Target sequence: MTETCDKCGGPMKVKRGRFGKFLACANYPQCKSVKPLTTGVACPEPGCTGQLTSRRTKRGKAFYSCSRYPDCKYAIWNKPVKQKCDGCGAPFLVEKYTKAKGAHLACPKCKWEPPKAGEAKP

Starting binder sequences: VH: EVKLVESGGGLVKPGGSLKLSCTASGISELPFLMSWVRQIPEKRLEWVASIYDSGKAFYPDSVKGRFTISRDNVRNILYLQMSSLRSEDTALYYCARLFNDDYWGQGTLVTVSS VL: DIVMTQAAFSNPVTLGTSASISCRSTKSLLGIIEDTLLYWYLQKPGQSPQLLIYQASNRASGVPDRFSSSGSGTDFTLRISRVEAEDVGVYYCAQSYSYPYTFGGGTKLEIK

The two are predicted to dock like this:
Amino acid sequence: MTETCDKCGGPMKVKRGRFGKFLACANYPQCKSVKPLTTGVACPEPGCTGQLTSRRTKRGKAFYSCSRYPDCKYAIWNKPVKQKCDGCGAPFLVEKYTKAKGAHLACPKCKWEPPKAGEAKP
Amino acid sequence: EVKLVESGGGLVKPGGSLKLSCTASGISELPFLMSWVRQIPEKRLEWVASIYDSGKAFYPDSVKGRFTISRDNVRNILYLQMSSLRSEDTALYYCARLFNDDYWGQGTLVTVSS
Amino acid sequence: DIVMTQAAFSNPVTLGTSASISCRSTKSLLGIIEDTLLYWYLQKPGQSPQLLIYQASNRASGVPDRFSSSGSGTDFTLRISRVEAEDVGVYYCAQSYSYPYTFGGGTKLEIK
């Protein structure tokens, strides 16, 4: 799916930079517009039309905040995954890690967890 | 150039109602967040309401339940419906995009007086 | 609510010299992406407010580099080097850290 440049209306391309991936206008250098790479997950704040975007703290720790920041200040530490919760219907799950379970997905609202991915045939 | 123009201010008695409008030109659509801010001359600026493009609205306690912000995203018009007006609501009312962008109208005066 | 405090007047300044305007918040304005959600506005006589500084350190479009802002947490300073006659007006700090959004009471810049 091609994102549209807010400044010139042209297509956006994924680029890799110093702090990870981002979107840059395909008309660079004539148009120098850039955007953070979104996760495709809608912001859960009621009435917000933003999407969650990957960001890093000054110390390099990854987190995920609304594309409408700072107008909408929703943010979470765990990576959101566009997968509906079968337990409560929440629109996304988050990636977690615990020693007992290793890497897994969990609903941020109701704690439902899908079957582990490694249980399915590759 | 973005231009915001407020209208609908005037004199009203306590307990009365007014509806303010703000028209925008020079942009294709109103920003995600739009706000109303008021100012009594020689007094501080006071945030009155904000609204997302979805219609989700926010208010301080001083006006909650009495004021309703709304927007028409097709015509690029912002509204403020004011009810149960009090003398302390007398102010110049600005339509604005606050903070990271800088769009302010010239204001429309609301006077609440017996 | 976060209270933003400013002195009502700055010391009068001579044209061409520097001025400083202080603002204090009752809570830290440090946001989750480690930005500071502090803003400076100038209201010139008879005009609407205009944005000078957003997110504590960024000049708004068209604002000269003689305007700068420093501070973090709860204490902030707007500095104006080489003050010009057009800088006269009332300077407001504001925060967007939390609702309700709040403004300082304003500091009037006066020229000698």

The target is a bacterial protein with a DNA topoisomerase type IA zinc finger domain, and the sequence may cover only part of it. The binder is an antibody Fv, numbered sequentially along each chain. All structures and binding outcomes here come from computation rather than measurement.

At the start, the heavy chain meets the target's G47–T49 loop and its R68, P70 and D71, while the light chain reaches target F63, Y69 and K73. Each trial mutates the best design so far, called the template.

Could heavy-chain Y52E and D53G boost affinity for the target? No, they are predicted to reduce it sharply. In the template, these CDR-H2 residues work side by side: Y52 rests against target G47 and C48, and D53 forms a hydrogen bond to target T49 and a salt bridge with R68. Glutamate replaces a flat ring with a charge, and glycine has no side chain to offer. The variant finds no reliable binding position, and either mutation could be responsible.

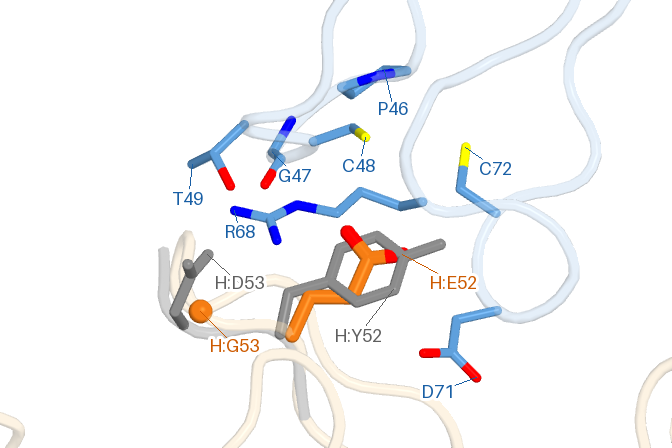
Heavy-chain Y52E and D53G near target G47, C48, T49 and R68, with old side chains in gray, new ones in orange and target residues in blue. Here and below, any dashes link polar atoms that lie close in one sampled model; the text follows the consensus of the predictions, so the two can differ.

With heavy-chain F32H and Y52R plus light-chain I33H, does the binder hold on as well as before? No, it is predicted to hold on less well. Heavy-chain F32, in CDR-H1, lies against target C48, R68 and D71, and light-chain I33, in CDR-L1, against target F63 and Y69. All the replacements are more polar, and arginine brings positive charge to a loop that faces target R68. The variant has no dependable placement, so the cause stays open.

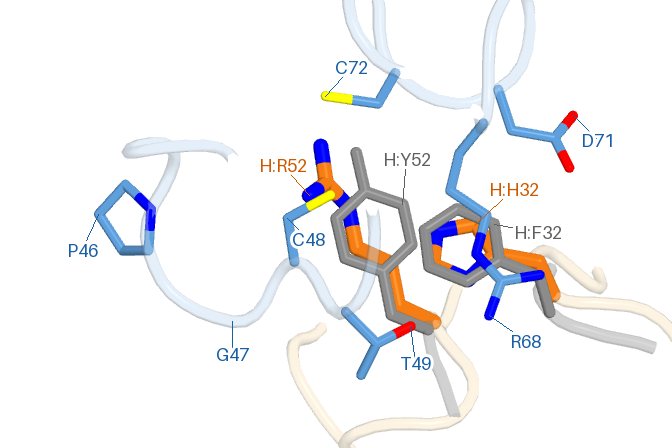
Heavy-chain Y52R and F32H near target G47, C48, R68 and D71.

Does a variant with heavy-chain L33F, Y52W and D53E gain or lose affinity? It loses a great deal of predicted affinity. Heavy-chain L33, in CDR-H1, touches target D71 in the template. Each mutation keeps the general chemistry while enlarging the side chain, so crowding is plausible, but the model cannot place the variant firmly enough to show it.

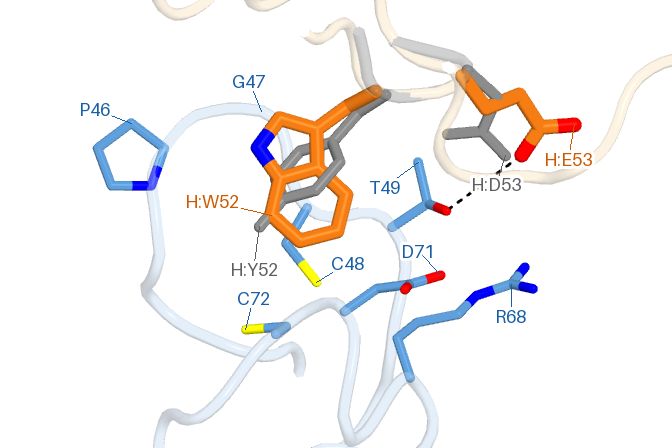
Heavy-chain Y52W and D53E near target G47, C48, T49 and R68.

Could light-chain I33H and S96L strengthen binding? Yes, they likely do. Light-chain H33 keeps isoleucine's contacts with target F63 and Y69, reaches R55, and hydrogen-bonds to S65. A small ring with polar nitrogens seems suited to this partly aromatic, partly polar patch. In CDR-L3, L96 makes the same backbone hydrogen bond to target K73 that serine did.

The heavy chain adjusts too: K56 gains target P46 and F99 gains P70 and K73, while D53 eases off T49 and N100 leaves P70. Histidine offers the more visible explanation, though neither mutation is tested alone. Both enter the template.

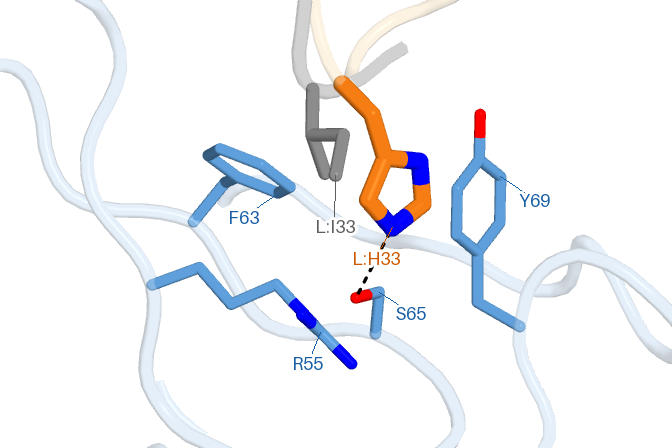
Light-chain I33H with target R55, F63, S65 and Y69.

With heavy-chain L33F and Y52F, does the binder keep its hold on the target? No, its modelled hold is far weaker, and it has no reliable position. One mutation adds bulk beside target D71, and the other removes only a hydroxyl from the ring against target G47 and C48. L33F appears in an earlier steep loss, which makes it a suspect, but position 52 changes in both trials.

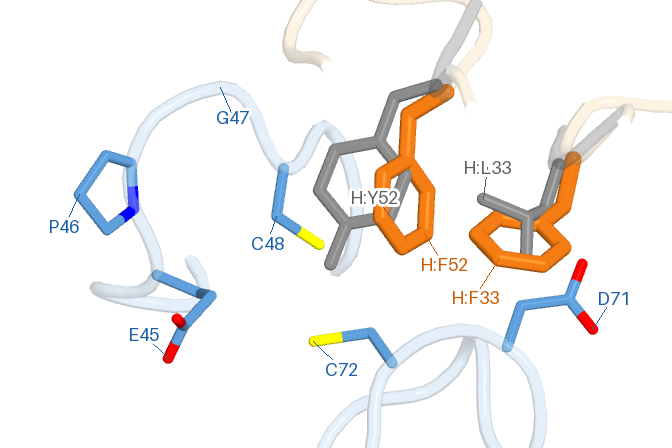
Heavy-chain Y52F and L33F near target G47, C48 and D71.

Does the light-chain I32S variant gain or lose affinity? It is predicted to lose heavily. In the template, this CDR-L1 isoleucine nestles against target F63, A75 and W77, a hydrophobic patch. Small, polar serine probably leaves that surface uncovered, and this mutation alone is enough to leave the binder without a convincing placement.

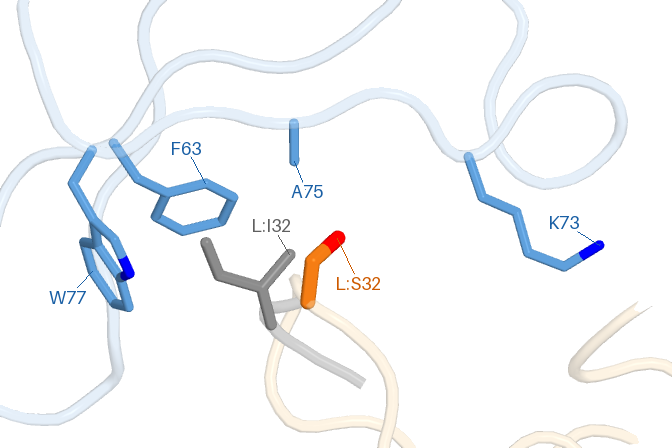
Light-chain I32S near target F63, A75 and W77.

Could heavy-chain K56Y boost affinity? Yes, it likely boosts binding. Lysine and tyrosine at this CDR-H2 position both lie against target P46 and G47, so the partners alone do not explain the gain. A flat ring may cover proline and the exposed backbone of glycine better than a flexible, charged chain does. Y56 joins the template.

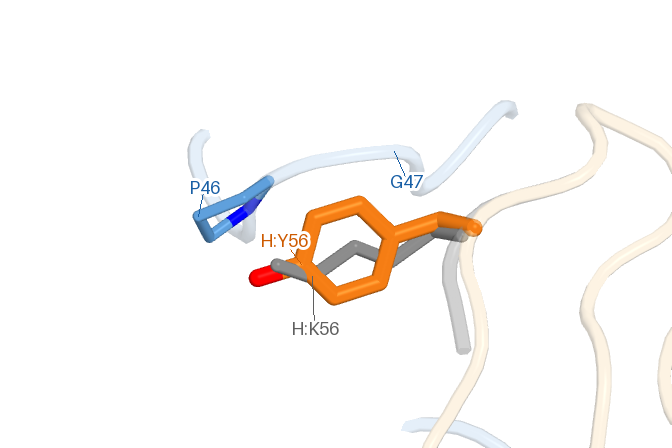
Heavy-chain K56Y with target P46 and G47.

Does the light-chain I32M variant hold on as well as before? No, it is expected to hold on far less well. The binder adopts a different pose, with methionine against target F22 and V34 instead of F63, A75 and W77. Methionine is hydrophobic but longer and unbranched. Taken with the serine result, this suggests that the original patch needs isoleucine's compact shape as well as its nonpolar character.

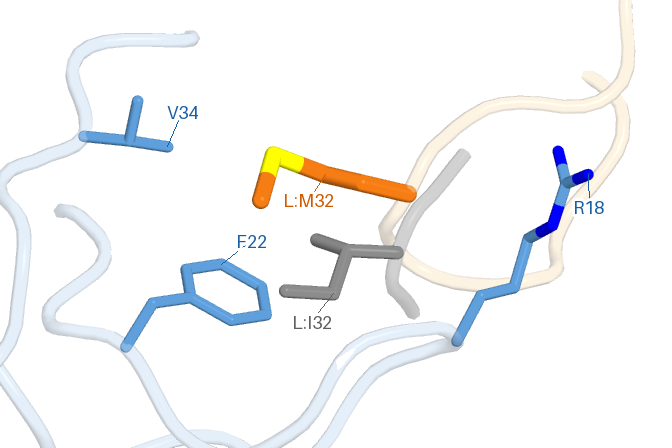
Light-chain I32M with target R18, F22 and V34.

Does heavy-chain Y56F make the binder gain or lose affinity? Neither; predicted affinity is about the same. Phenylalanine covers target P46 and G47 as tyrosine does, which suggests that the ring provides the benefit and the hydroxyl adds little. The template keeps Y56.

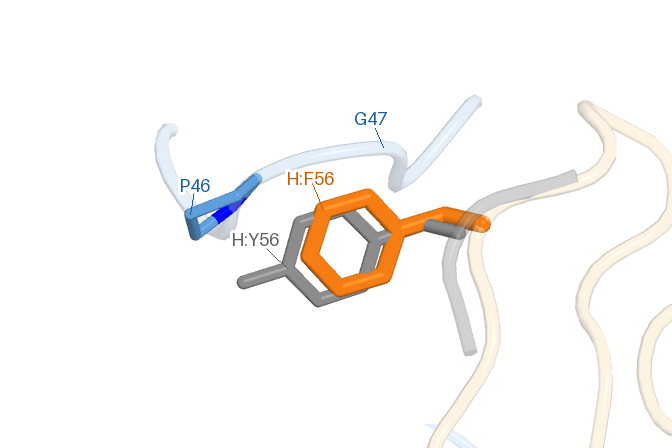
Heavy-chain Y56F with target P46 and G47.

Could heavy-chain F99G with light-chain G31D and Y101R improve binding? Yes, the model favors this combination. In CDR-H3, F99G gives up contacts with target P70, D71 and K73. In CDR-L3, Y101R gives up a hydrogen bond to target K73, and the arginine only grazes D71. In CDR-L1, however, D31 forms a salt bridge with target K73, where glycine made no lasting contact.

Light-chain Y97 also settles against target K73 and takes over the backbone hydrogen bond from L96, while light-chain D35 stops packing against target Y69. The new charge pairing may outweigh the losses, but no mutation can be credited individually. All three enter the template.

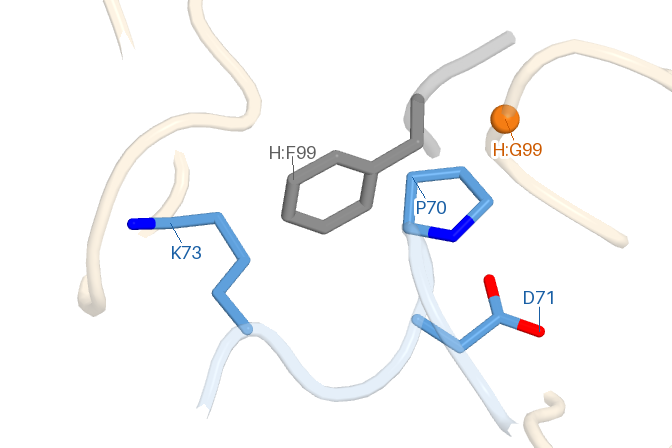
Heavy-chain F99G beside target P70, D71 and K73.

Does the light-chain H33F variant keep its grip on the target? No, its predicted grip is much weaker. Phenylalanine touches target R55, F63, S65 and Y69 just as histidine does, but cannot hydrogen-bond to S65. Its light-chain neighbors shift as well: D31 trades its salt bridge with target K73 for a hydrogen bond to Y69, I32 leaves target F63, and E34 leaves target T57. Histidine's hydrogen bond, which isoleucine also lacks, may help hold the whole loop in place.

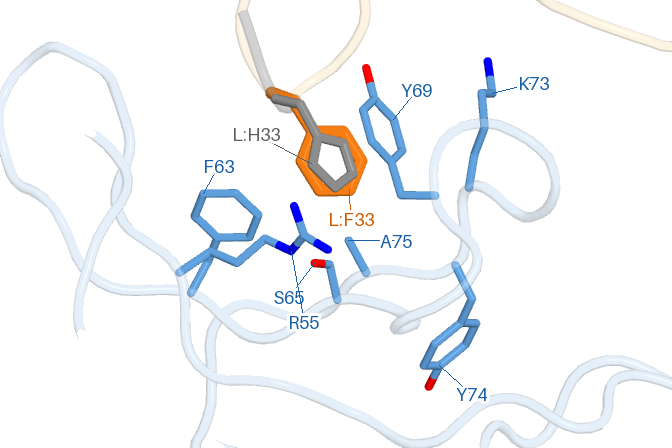
Light-chain H33F with target R55, F63, S65, Y69 and K73.

Does a variant with heavy-chain L33F, D53Y and L98I gain or lose affinity? Its computed affinity falls steeply, and no trustworthy pose emerges. Tyrosine cannot reproduce the salt bridge between D53 and target R68, and L33F again adds bulk by target D71. L98, in CDR-H3, only brushes target D71 in the template. The first two mutations are the likelier causes, although the trial cannot separate them.

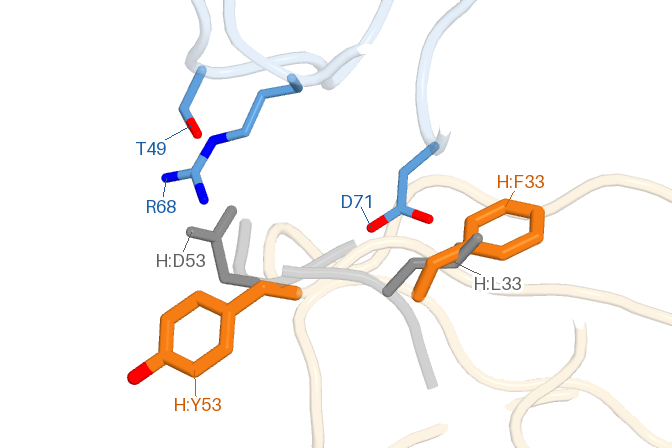
Heavy-chain D53Y and L33F near target T49, R68 and D71.

Could heavy-chain F32H, D53T and R97L tighten binding? No, they likely weaken it greatly. H32 still touches target R68 but loses C48 and D71. T53 keeps neither the hydrogen bond to target T49 nor the salt bridge with R68, and L97, in CDR-H3, loses arginine's salt bridge with target D71. Heavy-chain S54 gains packing against target G47, apparently poor compensation for removing the charged partners of R68 and D71 together.

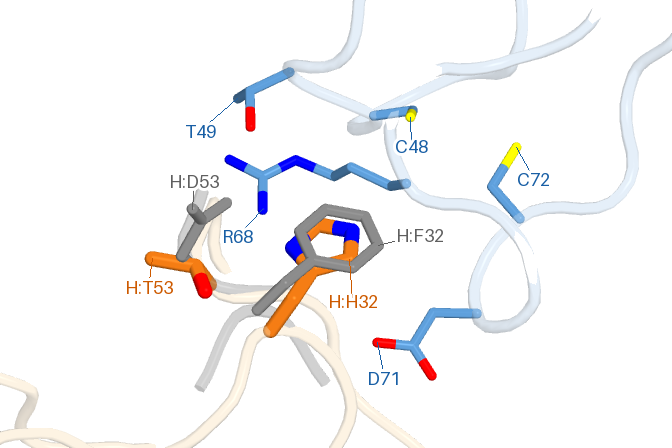
Heavy-chain F32H and D53T with target C48, T49, R68 and D71.

Does the light-chain Y97L variant hold on as well as before? No, it is predicted to hold on less well. Tyrosine lies against target K73 and hydrogen-bonds to it through the backbone, whereas leucine makes only glancing contact. Light-chain D31 again swings from target K73 to Y69, H33 loses its packing on target S65, and R101 ends up near the like charge of target K73. The ring probably helps position that lysine, so even a backbone bond can depend on the side chain.

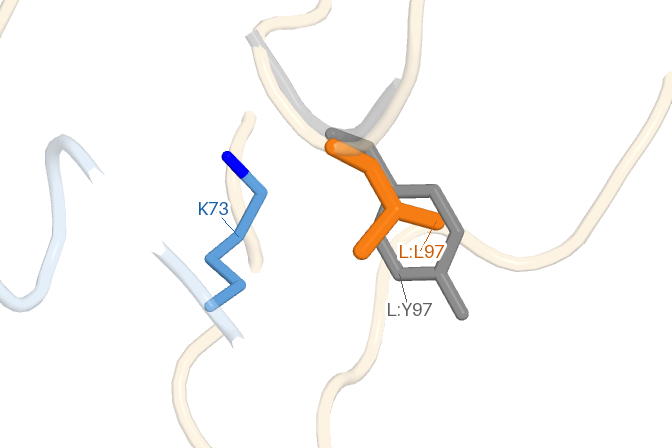
Light-chain Y97L with target K73.

The best design overall carries heavy-chain K56Y and F99G with light-chain G31D, I33H, S96L and Y101R. Its predicted binding is far better than that of the start, and its modelled interface is moderately confident.

Final binder sequences: VH: EVKLVESGGGLVKPGGSLKLSCTASGISELPFLMSWVRQIPEKRLEWVASIYDSGYAFYPDSVKGRFTISRDNVRNILYLQMSSLRSEDTALYYCARLGNDDYWGQGTLVTVSS VL: DIVMTQAAFSNPVTLGTSASISCRSTKSLLDIHEDTLLYWYLQKPGQSPQLLIYQASNRASGVPDRFSSSGSGTDFTLRISRVEAEDVGVYYCAQLYSYPRTFGGGTKLEIK

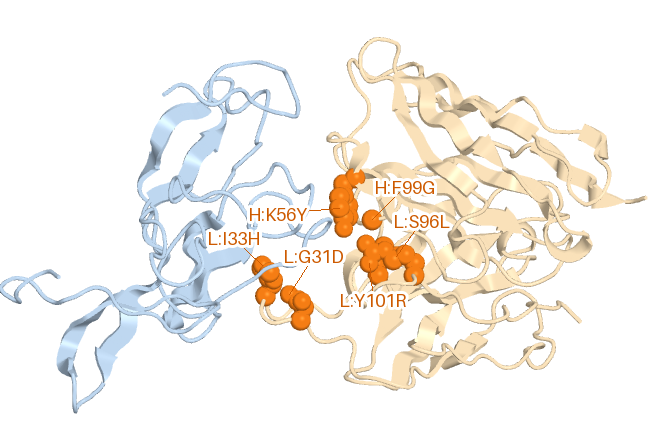
The final complex, with the target in pale blue, the binder in pale orange and side chains that differ from the start as orange spheres.

On the light chain, the predictions favor isoleucine at 32 against target F63, A75 and W77, and histidine at 33, where it can both pack and hydrogen-bond to target S65. Target K73 appears best served by the ring of light-chain Y97 and the negative charge of D31, though the evidence for D31 is indirect. Light-chain E34 and D35 add hydrogen bonds to the target's K58 backbone and Y69.

On the heavy chain, they favor tyrosine or phenylalanine at 56 over target P46 and G47. They also favor keeping F32, L33 and Y52 for packing, D53 opposite target T49 and R68, and R97 opposite target D71, although these positions are only tested in combination. The changes to avoid, by these predictions, are reshaping light-chain I32, removing the polar ring at light-chain 33 or the aromatic ring at 97, and combining mutations that crowd the heavy-chain contacts or strip away their salt bridges.